# Shaping a minibinder against a bacterial nitroreductase

The starting design is a 94-residue minibinder that lays a long N-terminal loop and two helices against an oxygen-insensitive NAD(P)H nitroreductase from Succinivibrionaceae. All structures and binding outcomes here are computed, and none has been measured.

Target sequence: MDFLELMQNRYTTKHYDESKKVSSEDFNTILEALRLTPSSVNLQPWKFFVAGDEKSKDKMRPCIMNFNVPRYDAATQALFICSYKKVDEAYFAKVLQKEEADGRIPDENIKAAQDQSRHKFTNMHTDHMAHWTGKQSYMALATAMYAAASLGIDTTALEGVDFEKADELLGIKDSNLTCQVVLIFGYRSKDDSNVMEIRPKSRLSMDELVTFL

Starting binder: GSSLGSEDSFFDFRDSGVSPAEAMAEVLEVAQRAREELEELADDPRSADYLLIRERYDHMMRALLAEAGELPPPDAPISDDEAERRVERAIARA

In silico complex, binder last:
């Protein structure tokens, strides 16, 4: 599917057909796209938790606000998109080591320069780390949405979540991580209230949104 | 007419199987628990934990105020107490 056509056809699904499940194969394709999301200084300052079966979805349901529970329950998977509220030396080392193992770092001078640059541009955000890495994690949110759409899979982003409860249920409340947003995956119900035949997409005009300098 | 949560909104009160008033009351309850935590962290309002929870509280309250039709203009901010009073009145009217 052409990417512009994909963008024209997807929308925020409100009601899912519970009888149609997103396959593990398709979901793994979405996760691979998610893993490839770019980030500032390649920090990759995120962690993703998947509730992809009834047991794990039941575990996480208490953090989903009641008005979102029906769509959460009817979806196949819920992706809990977390970011770092603190970045420590072990994390910096992990990223650098992976880059070296993958052949991105051809010599020790480039290794030192990348490490120094990543430390500098990350640590300038220490007093607002979760805000800055939260922005990064919304690029991952968008990547997952569009990867799903490319497979004909519908999504809903959820901010109607008790995120402090989510952190507790994920076991990350006392860690360097915090949950920023939830994305659910499934196939729209034929009775979805937000289908484009009823609720056509509306965006500001090109002239309003874009100015050529 | 009724307040419209955007059908594309990540914070959507509509099409949920609960009334808008019930949804707003739930969000307000979560916001108020976050505010209690802010009060416990108030000695260091520049801490990362304070700023995170402040952002979450503000996001919930702005969503509630928008649903209520009570969102203040950017140049005339309101206190947390006033914001909660406006939301409580909107819930009572629904």
């Amino acid at each position: 599917m052409d990417f512009l056509e994909l963008m024209q056809n997807r929308y925020t699904t409100k009601h899912y057909d519970e009888s149609k499940k997103v396959s593990s194969e398709d979901f793994n394709t979405i996760l691979e796209a998610l893993r490839l999301t770019p980030s500032s200084v390649n920090l990759q300052p995120w962690k993703f938790f998947v509730a992809g079966d009834e047991k794990s979805k039941d575990k996480m349901r208490p953090c989903i606000m009641n008005f979102n529970v029906p769509r959460y329950d009817a979806a196949t998977q819920a992706l809990f998109i977390c970011s770092y509220k603190k970045v420590d030396e072990a994390y910096f080392a992990k990223v650098l080591q992976k880059e070296e193992a993958d052949g991105r770092i051809p010599d020790e001078n480039i290794k030192a320069a990348q490490d120094q640059s990543r430390h500098k541009f990350t640590n300038m955000h220490t007093d607002h780390m979760a805000h800055w890495t939260g922005k990064q994690s919304y690029m991952a949110l968008a990547t997952a949405m569009y990867a799903a759409a490319s497979l004909g899979i519908d999504t809903t982003a959820l901010e109607g979540v008790d995120f402090e409860k989510a952190d507790e249920l994920l076991g990350i409340k006392d860690s360097n991580l915090t949950c920023q947003v939830v994305l659910i995956f499934g196939y729209r119900s034929k009775d979805d209230s937000n289908v484009m035949e009823i609720r056509p997409k509306s965006r500001l005009s090109m002239d309003e949104l874009v100015t050529f300098l | 007419g009724s307040s419209l949560g955007s059908e594309d909104s990540f914070f959507d009160f509509r099409d949920s199987g609960v009334s808008p008033a019930e949804a707003m009351a739930e969000v307000l309850e979560v916001a108020q628990r976050a505010r209690e935590e802010l009060e416990e962290l108030a000695d260091d309002p520049r801490s990362a934990d304070y700023l995170l929870i402040r952002e979450r509280y503000d996001h919930m309250m702005r969503a509630l105020l928008a649903e209520a039709g009570e969102l203040p203009p950017p140049d005339a901010p309101i206190s947390d107490d006033e914001a909660e009073r406006r939301v409580e009145r909107a819930i009572a009217r629904a």

The binder's loop sets F10 and F11 against the target around E159, while its aspartates meet target K14, H15 and R203. Helix 1 runs past target M65, N66, F67 and D162, and helix 2 reaches target K85, F163 and T178. Each mutant is compared with the parent sequence, the best design up to that point.

## Charges along the interface

Binder D12 forms a salt bridge with target K14. Binder R56 rests on target F163, pairs with D167 and hydrogen-bonds to T178 and the C179 backbone. Would D12M/R56V strengthen the predicted grip?

Result: No, it weakens greatly. No reliable binding pose emerges, probably because neither hydrophobic replacement can supply those polar interactions.

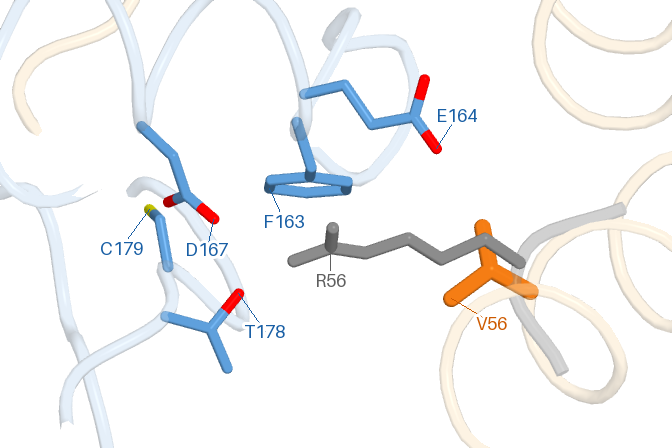
R56V laid onto the parent's pose near target F163, D167, T178 and C179, with the old side chain gray, the new one orange and target residues blue. The close-ups each come from a single predicted structure, whose polar contacts are dashed; the text goes by what most predictions agree on, which may be fewer bonds.

Binder E26 touches target M65 and hydrogen-bonds to the N66 backbone, while binder E37 sits near the like-charged target E164. Does E26Q/E37R make the binder stick better in the model?

Result: Yes, predicted binding improves, and this becomes the parent sequence. Q26 keeps the old contacts, R37 pairs with target E164, and binder V18 and E22 now reach target N66. Removing acidic charge near an acidic patch plausibly helps, though the substitutions share the credit.

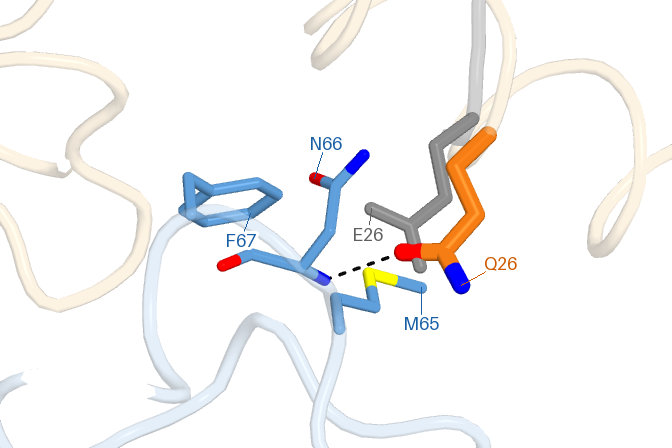
E26Q beside target M65, N66 and F67.

Binder E7 touches target N194 and makes a backbone hydrogen bond to K14, while binder Q26 lies against target M65 and N66. Is E7D/Q26E harmful or helpful to the modelled complex?

Result: Roughly neutral, so the parent stays. D7 makes backbone bonds to target K14 and N194, while binder V18 and E22 let go of N66. A small gain and loss may cancel.

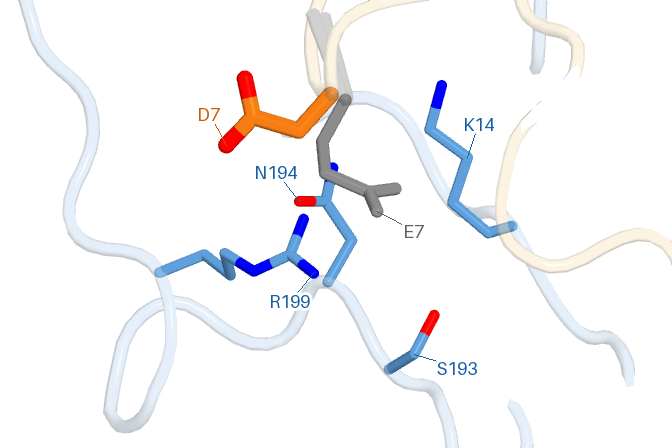
E7D near target K14, N194 and R199.

Binder S9 grazes target K14, and binder D49 forms a salt bridge with target K85. Would S9D/D49Y tighten the predicted hold?

Result: No, it loosens. D9 remains peripheral. Y49 leans on target K85 and hydrogen-bonds to E164, but the salt bridge goes, and binder L52 and R56 lose contacts with target T178. The bulky ring may displace helix 2.

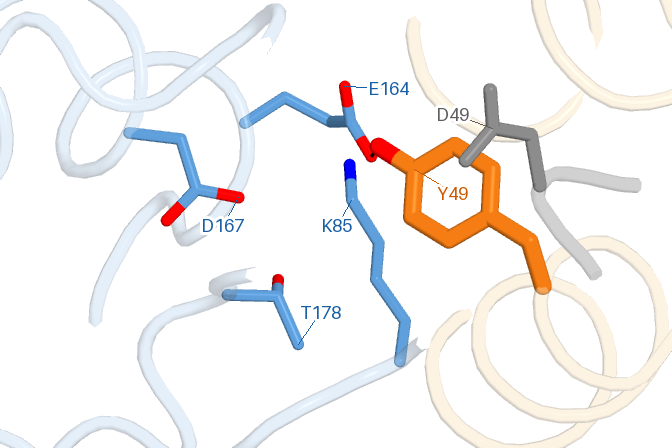
D49Y among target K85, E164, D167 and T178.

## The loop's edge and helix 1

Binder D15 contacts target H15 and hydrogen-bonds to S193, while binder Q26 bonds to the target's N66 backbone. Does D15R/Q26T improve computed binding?

Result: No, it makes it worse. T26 still bonds to target N66, and R15 retains backbone interactions, but its positive charge lands near target R199. Repulsion there is a likely contributor.

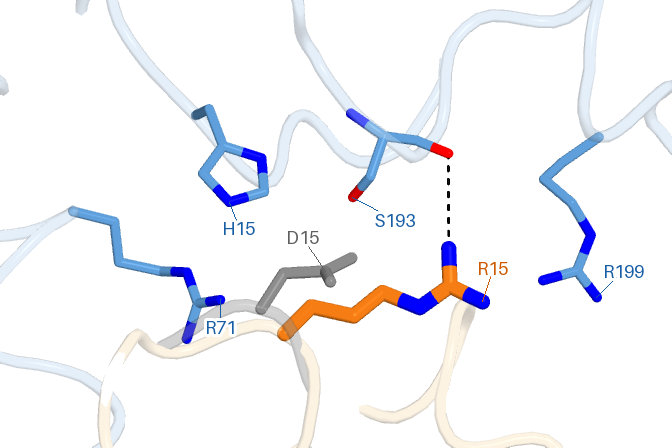
D15R near target H15, R71, S193 and R199.

Besides the bond from binder Q26 to target N66, the parent has one from binder H59 to target E159. Is Q26W/H59D expected to harm or help?

Result: Harmful, by prediction. W26 covers target M65 and N66 without the hydrogen bond, D59 makes no lasting contact, and binder R37 loses its salt bridge. An aspartate is probably a poor neighbor for the acidic E159.

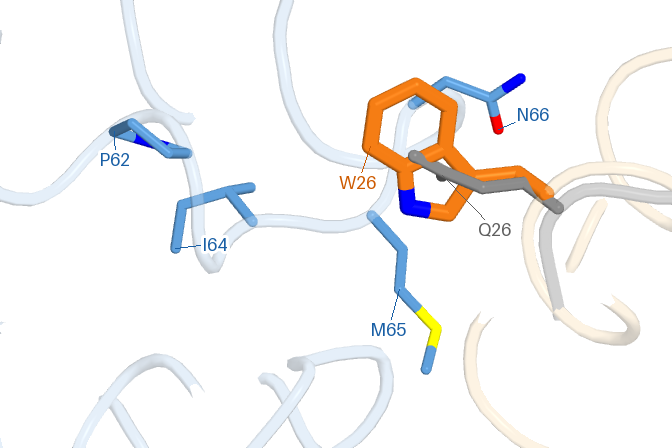
Q26W beside target P62, I64, M65 and N66.

Binder L4 has no consistent target contact, while binder V30 sits against target M65 and D162. Would L4Q/V30I strengthen the modelled grip?

Result: Yes, it strengthens, and both substitutions are carried forward. Q4 stays free and I30 keeps the same partners, while binder F11, V27 and M60 now touch target M65. Isoleucine's extra carbon may complete a hydrophobic cluster there, although it is not tested alone.

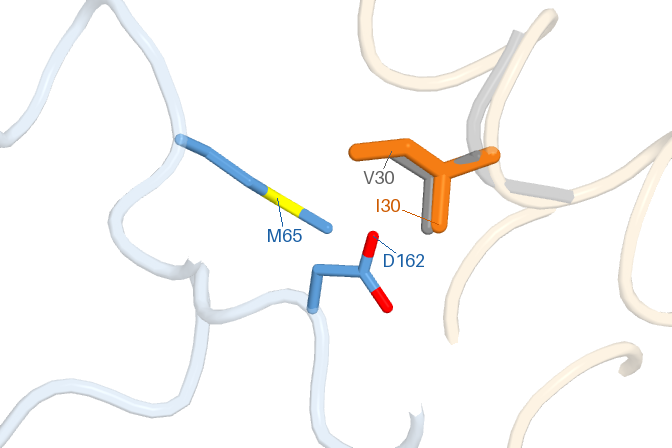
V30I against target M65 and D162.

Binder D15 bonds to target H15, R71 and S193, and binder R56 holds target F163, T178 and C179. Does D15E/R56E make for better predicted binding?

Result: No, it gets worse. E15 preserves the hydrogen bonds, whereas E56 loses its own and only brushes target F163. Position 56 looks the likelier cause, since a shorter, acidic side chain should suit the surroundings of target D167 poorly.

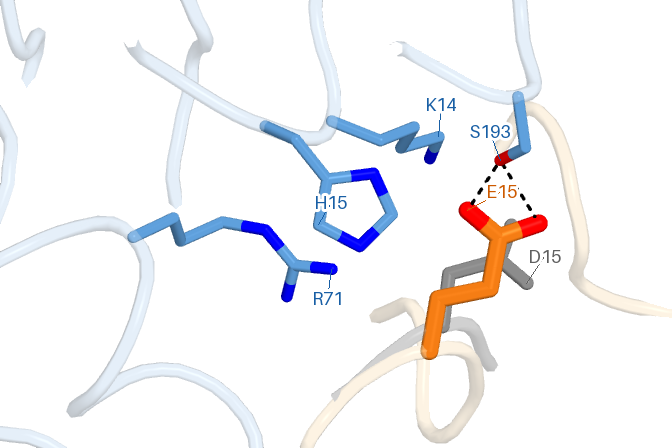
D15E near target K14, H15, R71 and S193.

Binder Q26 meets target M65 and N66, while binder A83, in helix 3, has no stable target contact. Is Q26E/A83V harmful or helpful in the model?

Result: Very harmful. E26 keeps its contacts, but binder E22 releases target N66, and binder V27 and M60 leave target M65. Q26E was tolerated alongside E7D in an earlier parent, so V83 or the changed background may matter. The contacts do not explain so large a drop.

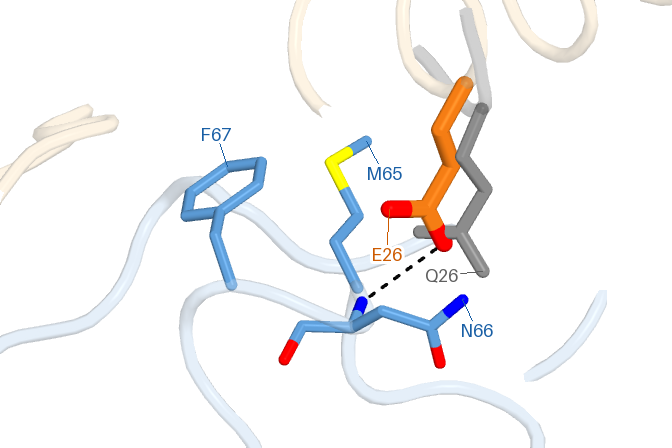
Q26E beside target M65, N66 and F67.

## Side-chain shape in the loop and helices

In the current parent, binder E7 pairs with target R199, and binder L52 touches target T178. Would E7D/L52I strengthen predicted binding?

Result: Yes, and this mutant becomes the parent sequence. D7 keeps the salt bridge, nestles against target R199 and adds a backbone bond to K14. I52 reaches target K85 and A130 as well as T178. Both seem to fit more closely, despite the loss of binder H59's hydrogen bond to target E159.

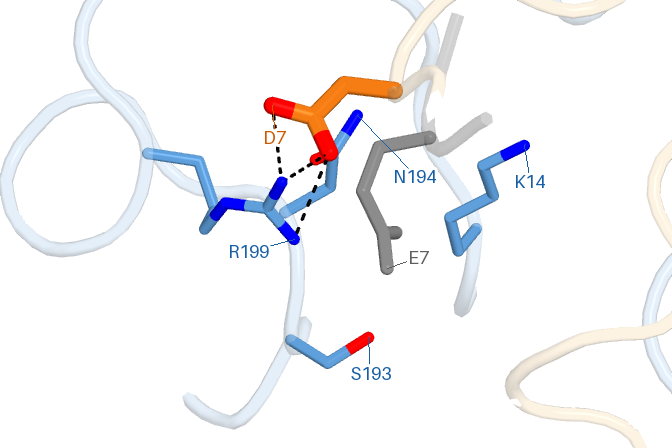
E7D among target K14, S193, N194 and R199.

Binder V18 rests on target N66 and F67, and binder I30 on target M65 and D162. Does V18T/I30H help the modelled binder stick?

Result: No, predicted binding is far worse. H30 gains a hydrogen bond to target D162, but T18 largely withdraws from its partners. The new bond apparently cannot repay making two hydrophobic positions more polar.

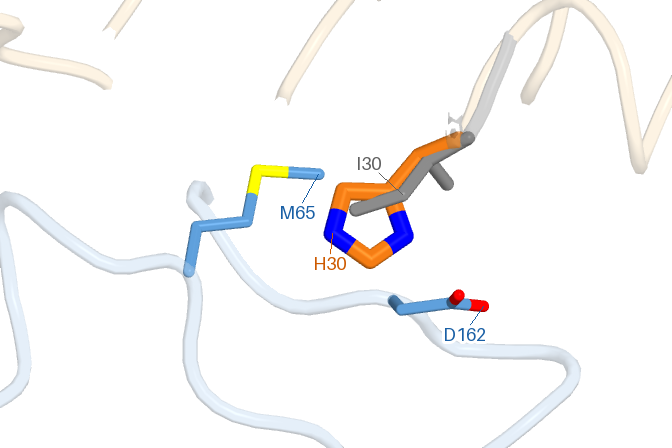
I30H beside target M65 and D162.

Binder F10 lies against target Y138, A157 and E159, with backbone bonds to E159 and G160. Binder A48 just skims target K85. Is F10H/A48G predicted to harm or help?

Result: Harmful. H10 loses target Y138 and the bond to G160, G48 makes no persistent contact, and binder I52 leaves target T178. The smaller, polar ring probably fills the pocket less well, and glycine may loosen helix 2.

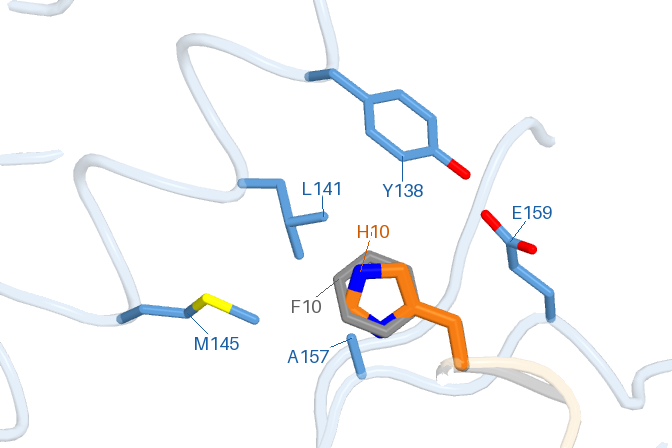
F10H near target Y138, L141, M145, A157 and E159.

Binder F13 leans on target F67, while binder P20 has no regular partner. Would F13Y/P20R strengthen the computed grip?

Result: No, it stays roughly where it was, and the parent is kept. Y13 only grazes target F67 and R20 remains free. Binder F10 shifts from target Y138 and A157 toward M65, F67 and G160, perhaps offsetting the losses.

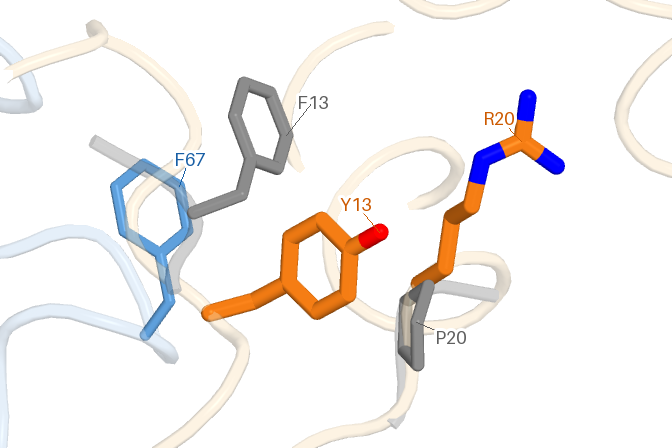
F13Y and P20R, shown with target F67.

## The loop's charges and rings

Binder D12 pairs with target K14, while binder D15 bonds to target H15, R71 and S193. Does D12K/D15K improve predicted binding?

Result: No, it makes it much worse. The salt bridge and hydrogen bonds disappear, K15 sits near target R199, and binder R14 loses its backbone bond to target R71. This basic surface most likely repels the lysines.

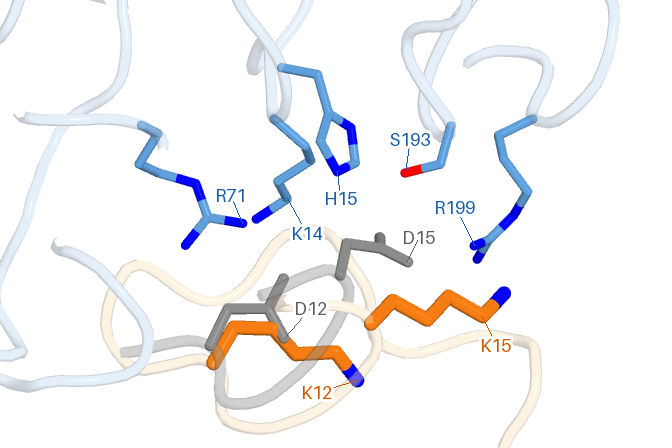
D12K and D15K near target K14, H15, R71, S193 and R199.

Binder F11 fits among target M65, F67, E159 and G160, and binder A23 touches target F67. Is F11W/A23S harmful or helpful to the modelled complex?

Result: Harmful. W11 keeps the same neighbors and S23 adds a hydrogen bond to target N66, but binder V18 slips off target F67. Extra bulk or polarity may disturb the packing around that ring.

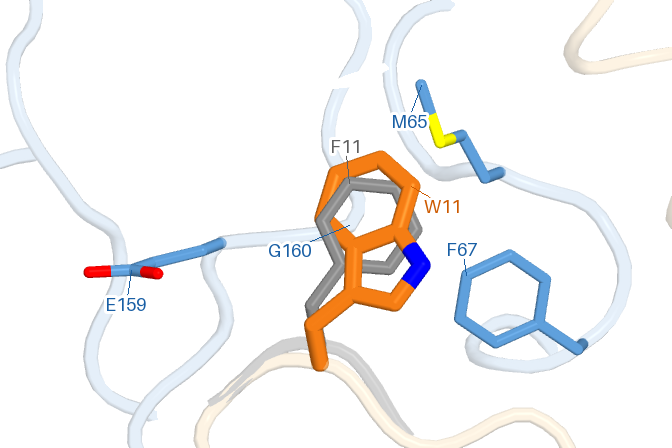
F11W among target M65, F67, E159 and G160.

Binder S16 touches target F67, and binder A48 sits at the fringe of target K85. Would S16L/A48R tighten the predicted hold?

Result: No, it weakens sharply. L16 gains no new partner, R48 presses against the like-charged target K86, and binder I52 loses target T178. Repulsion may unseat helix 2, though leucine could also crowd the loop.

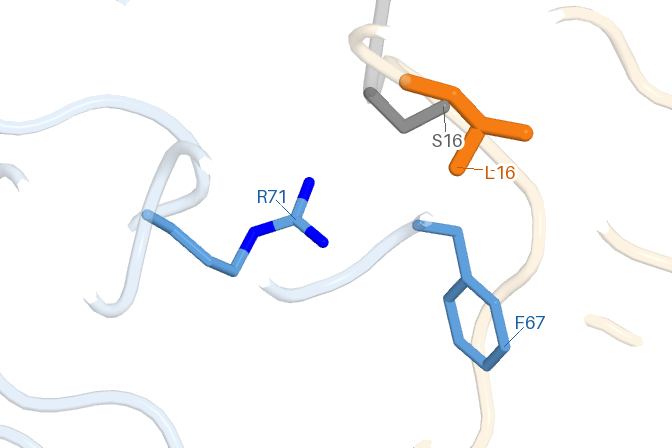
S16L near target F67 and R71.

Binder F11 spans target M65, F67, E159 and G160, whereas binder E55 makes only glancing contact with target H131. Does F11S/E55H make the binder stick better in the model?

Result: No, predicted binding worsens and the pose shifts. S11 merely brushes target K14, H55 finds no steady partner, and binder F10 loses its backbone bond to target E159. Removing the ring probably deprives the loop of an anchor.

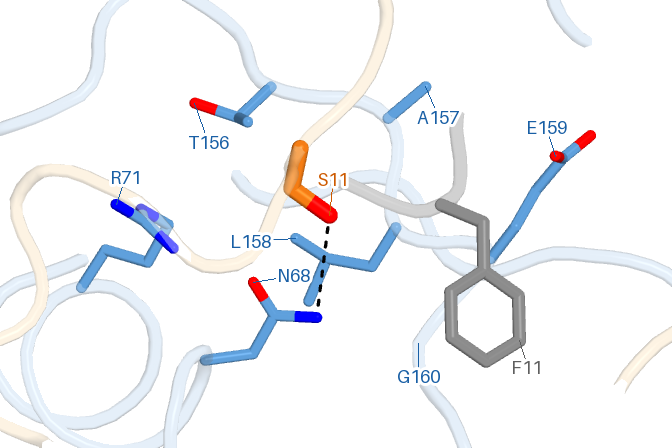
F11S, with the parent laid onto the new pose, near target N68, R71, E159 and G160.

Binder F10 reaches target Y138, A157 and E159, while binder I30 meets target M65 and D162. Is F10I/I30M expected to harm or help?

Result: Very harmful, by prediction. M30 keeps its partners, but I10 touches only target E159, without the backbone bonds, and binder F11 loses target M65, E159 and G160. Hydrophobicity alone seems insufficient at position 10, though methionine may share the blame.

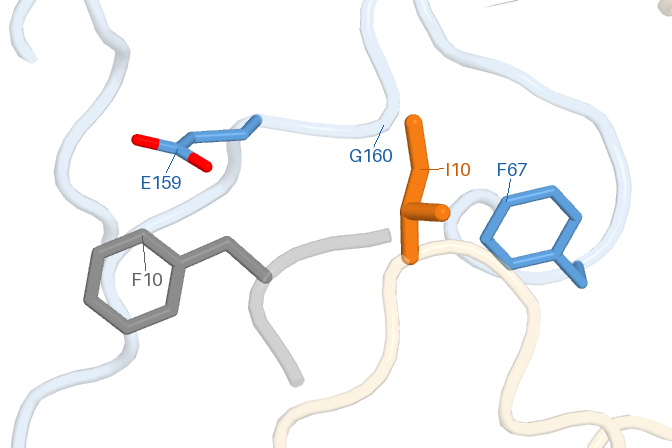
F10I, with the parent laid onto the new pose, near target F67, E159 and G160.

## What this target wants

The best design carries L4Q/E7D/E26Q/V30I/E37R/L52I and is predicted to bind far better than the start.

Final binder: GSSQGSDDSFFDFRDSGVSPAEAMAQVLEIAQRARERLEELADDPRSADYLIIRERYDHMMRALLAEAGELPPPDAPISDDEAERRVERAIARA

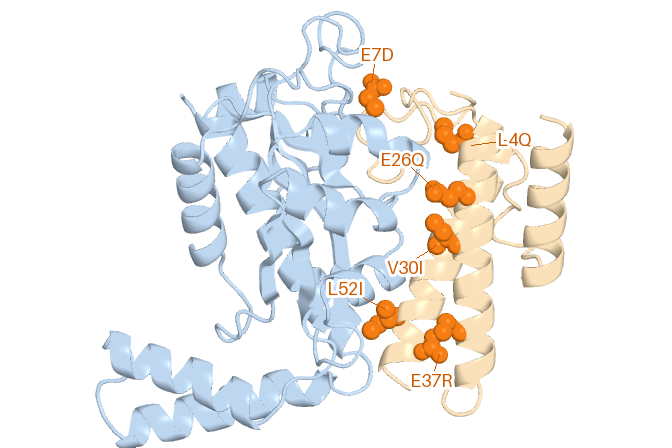
The final complex, with the target pale blue, the binder pale orange and side chains that differ from the start as orange spheres.

Because substitutions come in pairs, preferences at single positions are inferences. The predictions favor phenylalanines at binder positions 10 and 11, holding the loop against target E159 and G160. They also favor compact hydrophobic residues around target M65 and F67: binder V18, A23, V27 and I30. Glutamine at binder position 26 bonds to target N66 without adding charge.

Elsewhere, the predictions favor complementary charges. Binder D7, D8, D12 and D15 face the basic surface formed by target K14, R71, R199 and R203. Binder R33 meets target D162, and R37 removes a like-charge pairing with target E164, although its salt bridge does not persist in the final model. On helix 2, D49 pairs with target K85, I52 fits against target A130 and T178, and R56 links target F163, D167, T178 and C179.

The changes to avoid, on these predictions, are positive charges at binder positions 12, 15 and 48, loss of the arginine at 56, replacement of F10 or F11, and trading hydrophobic packing around target M65 and F67 for an extra hydrogen bond.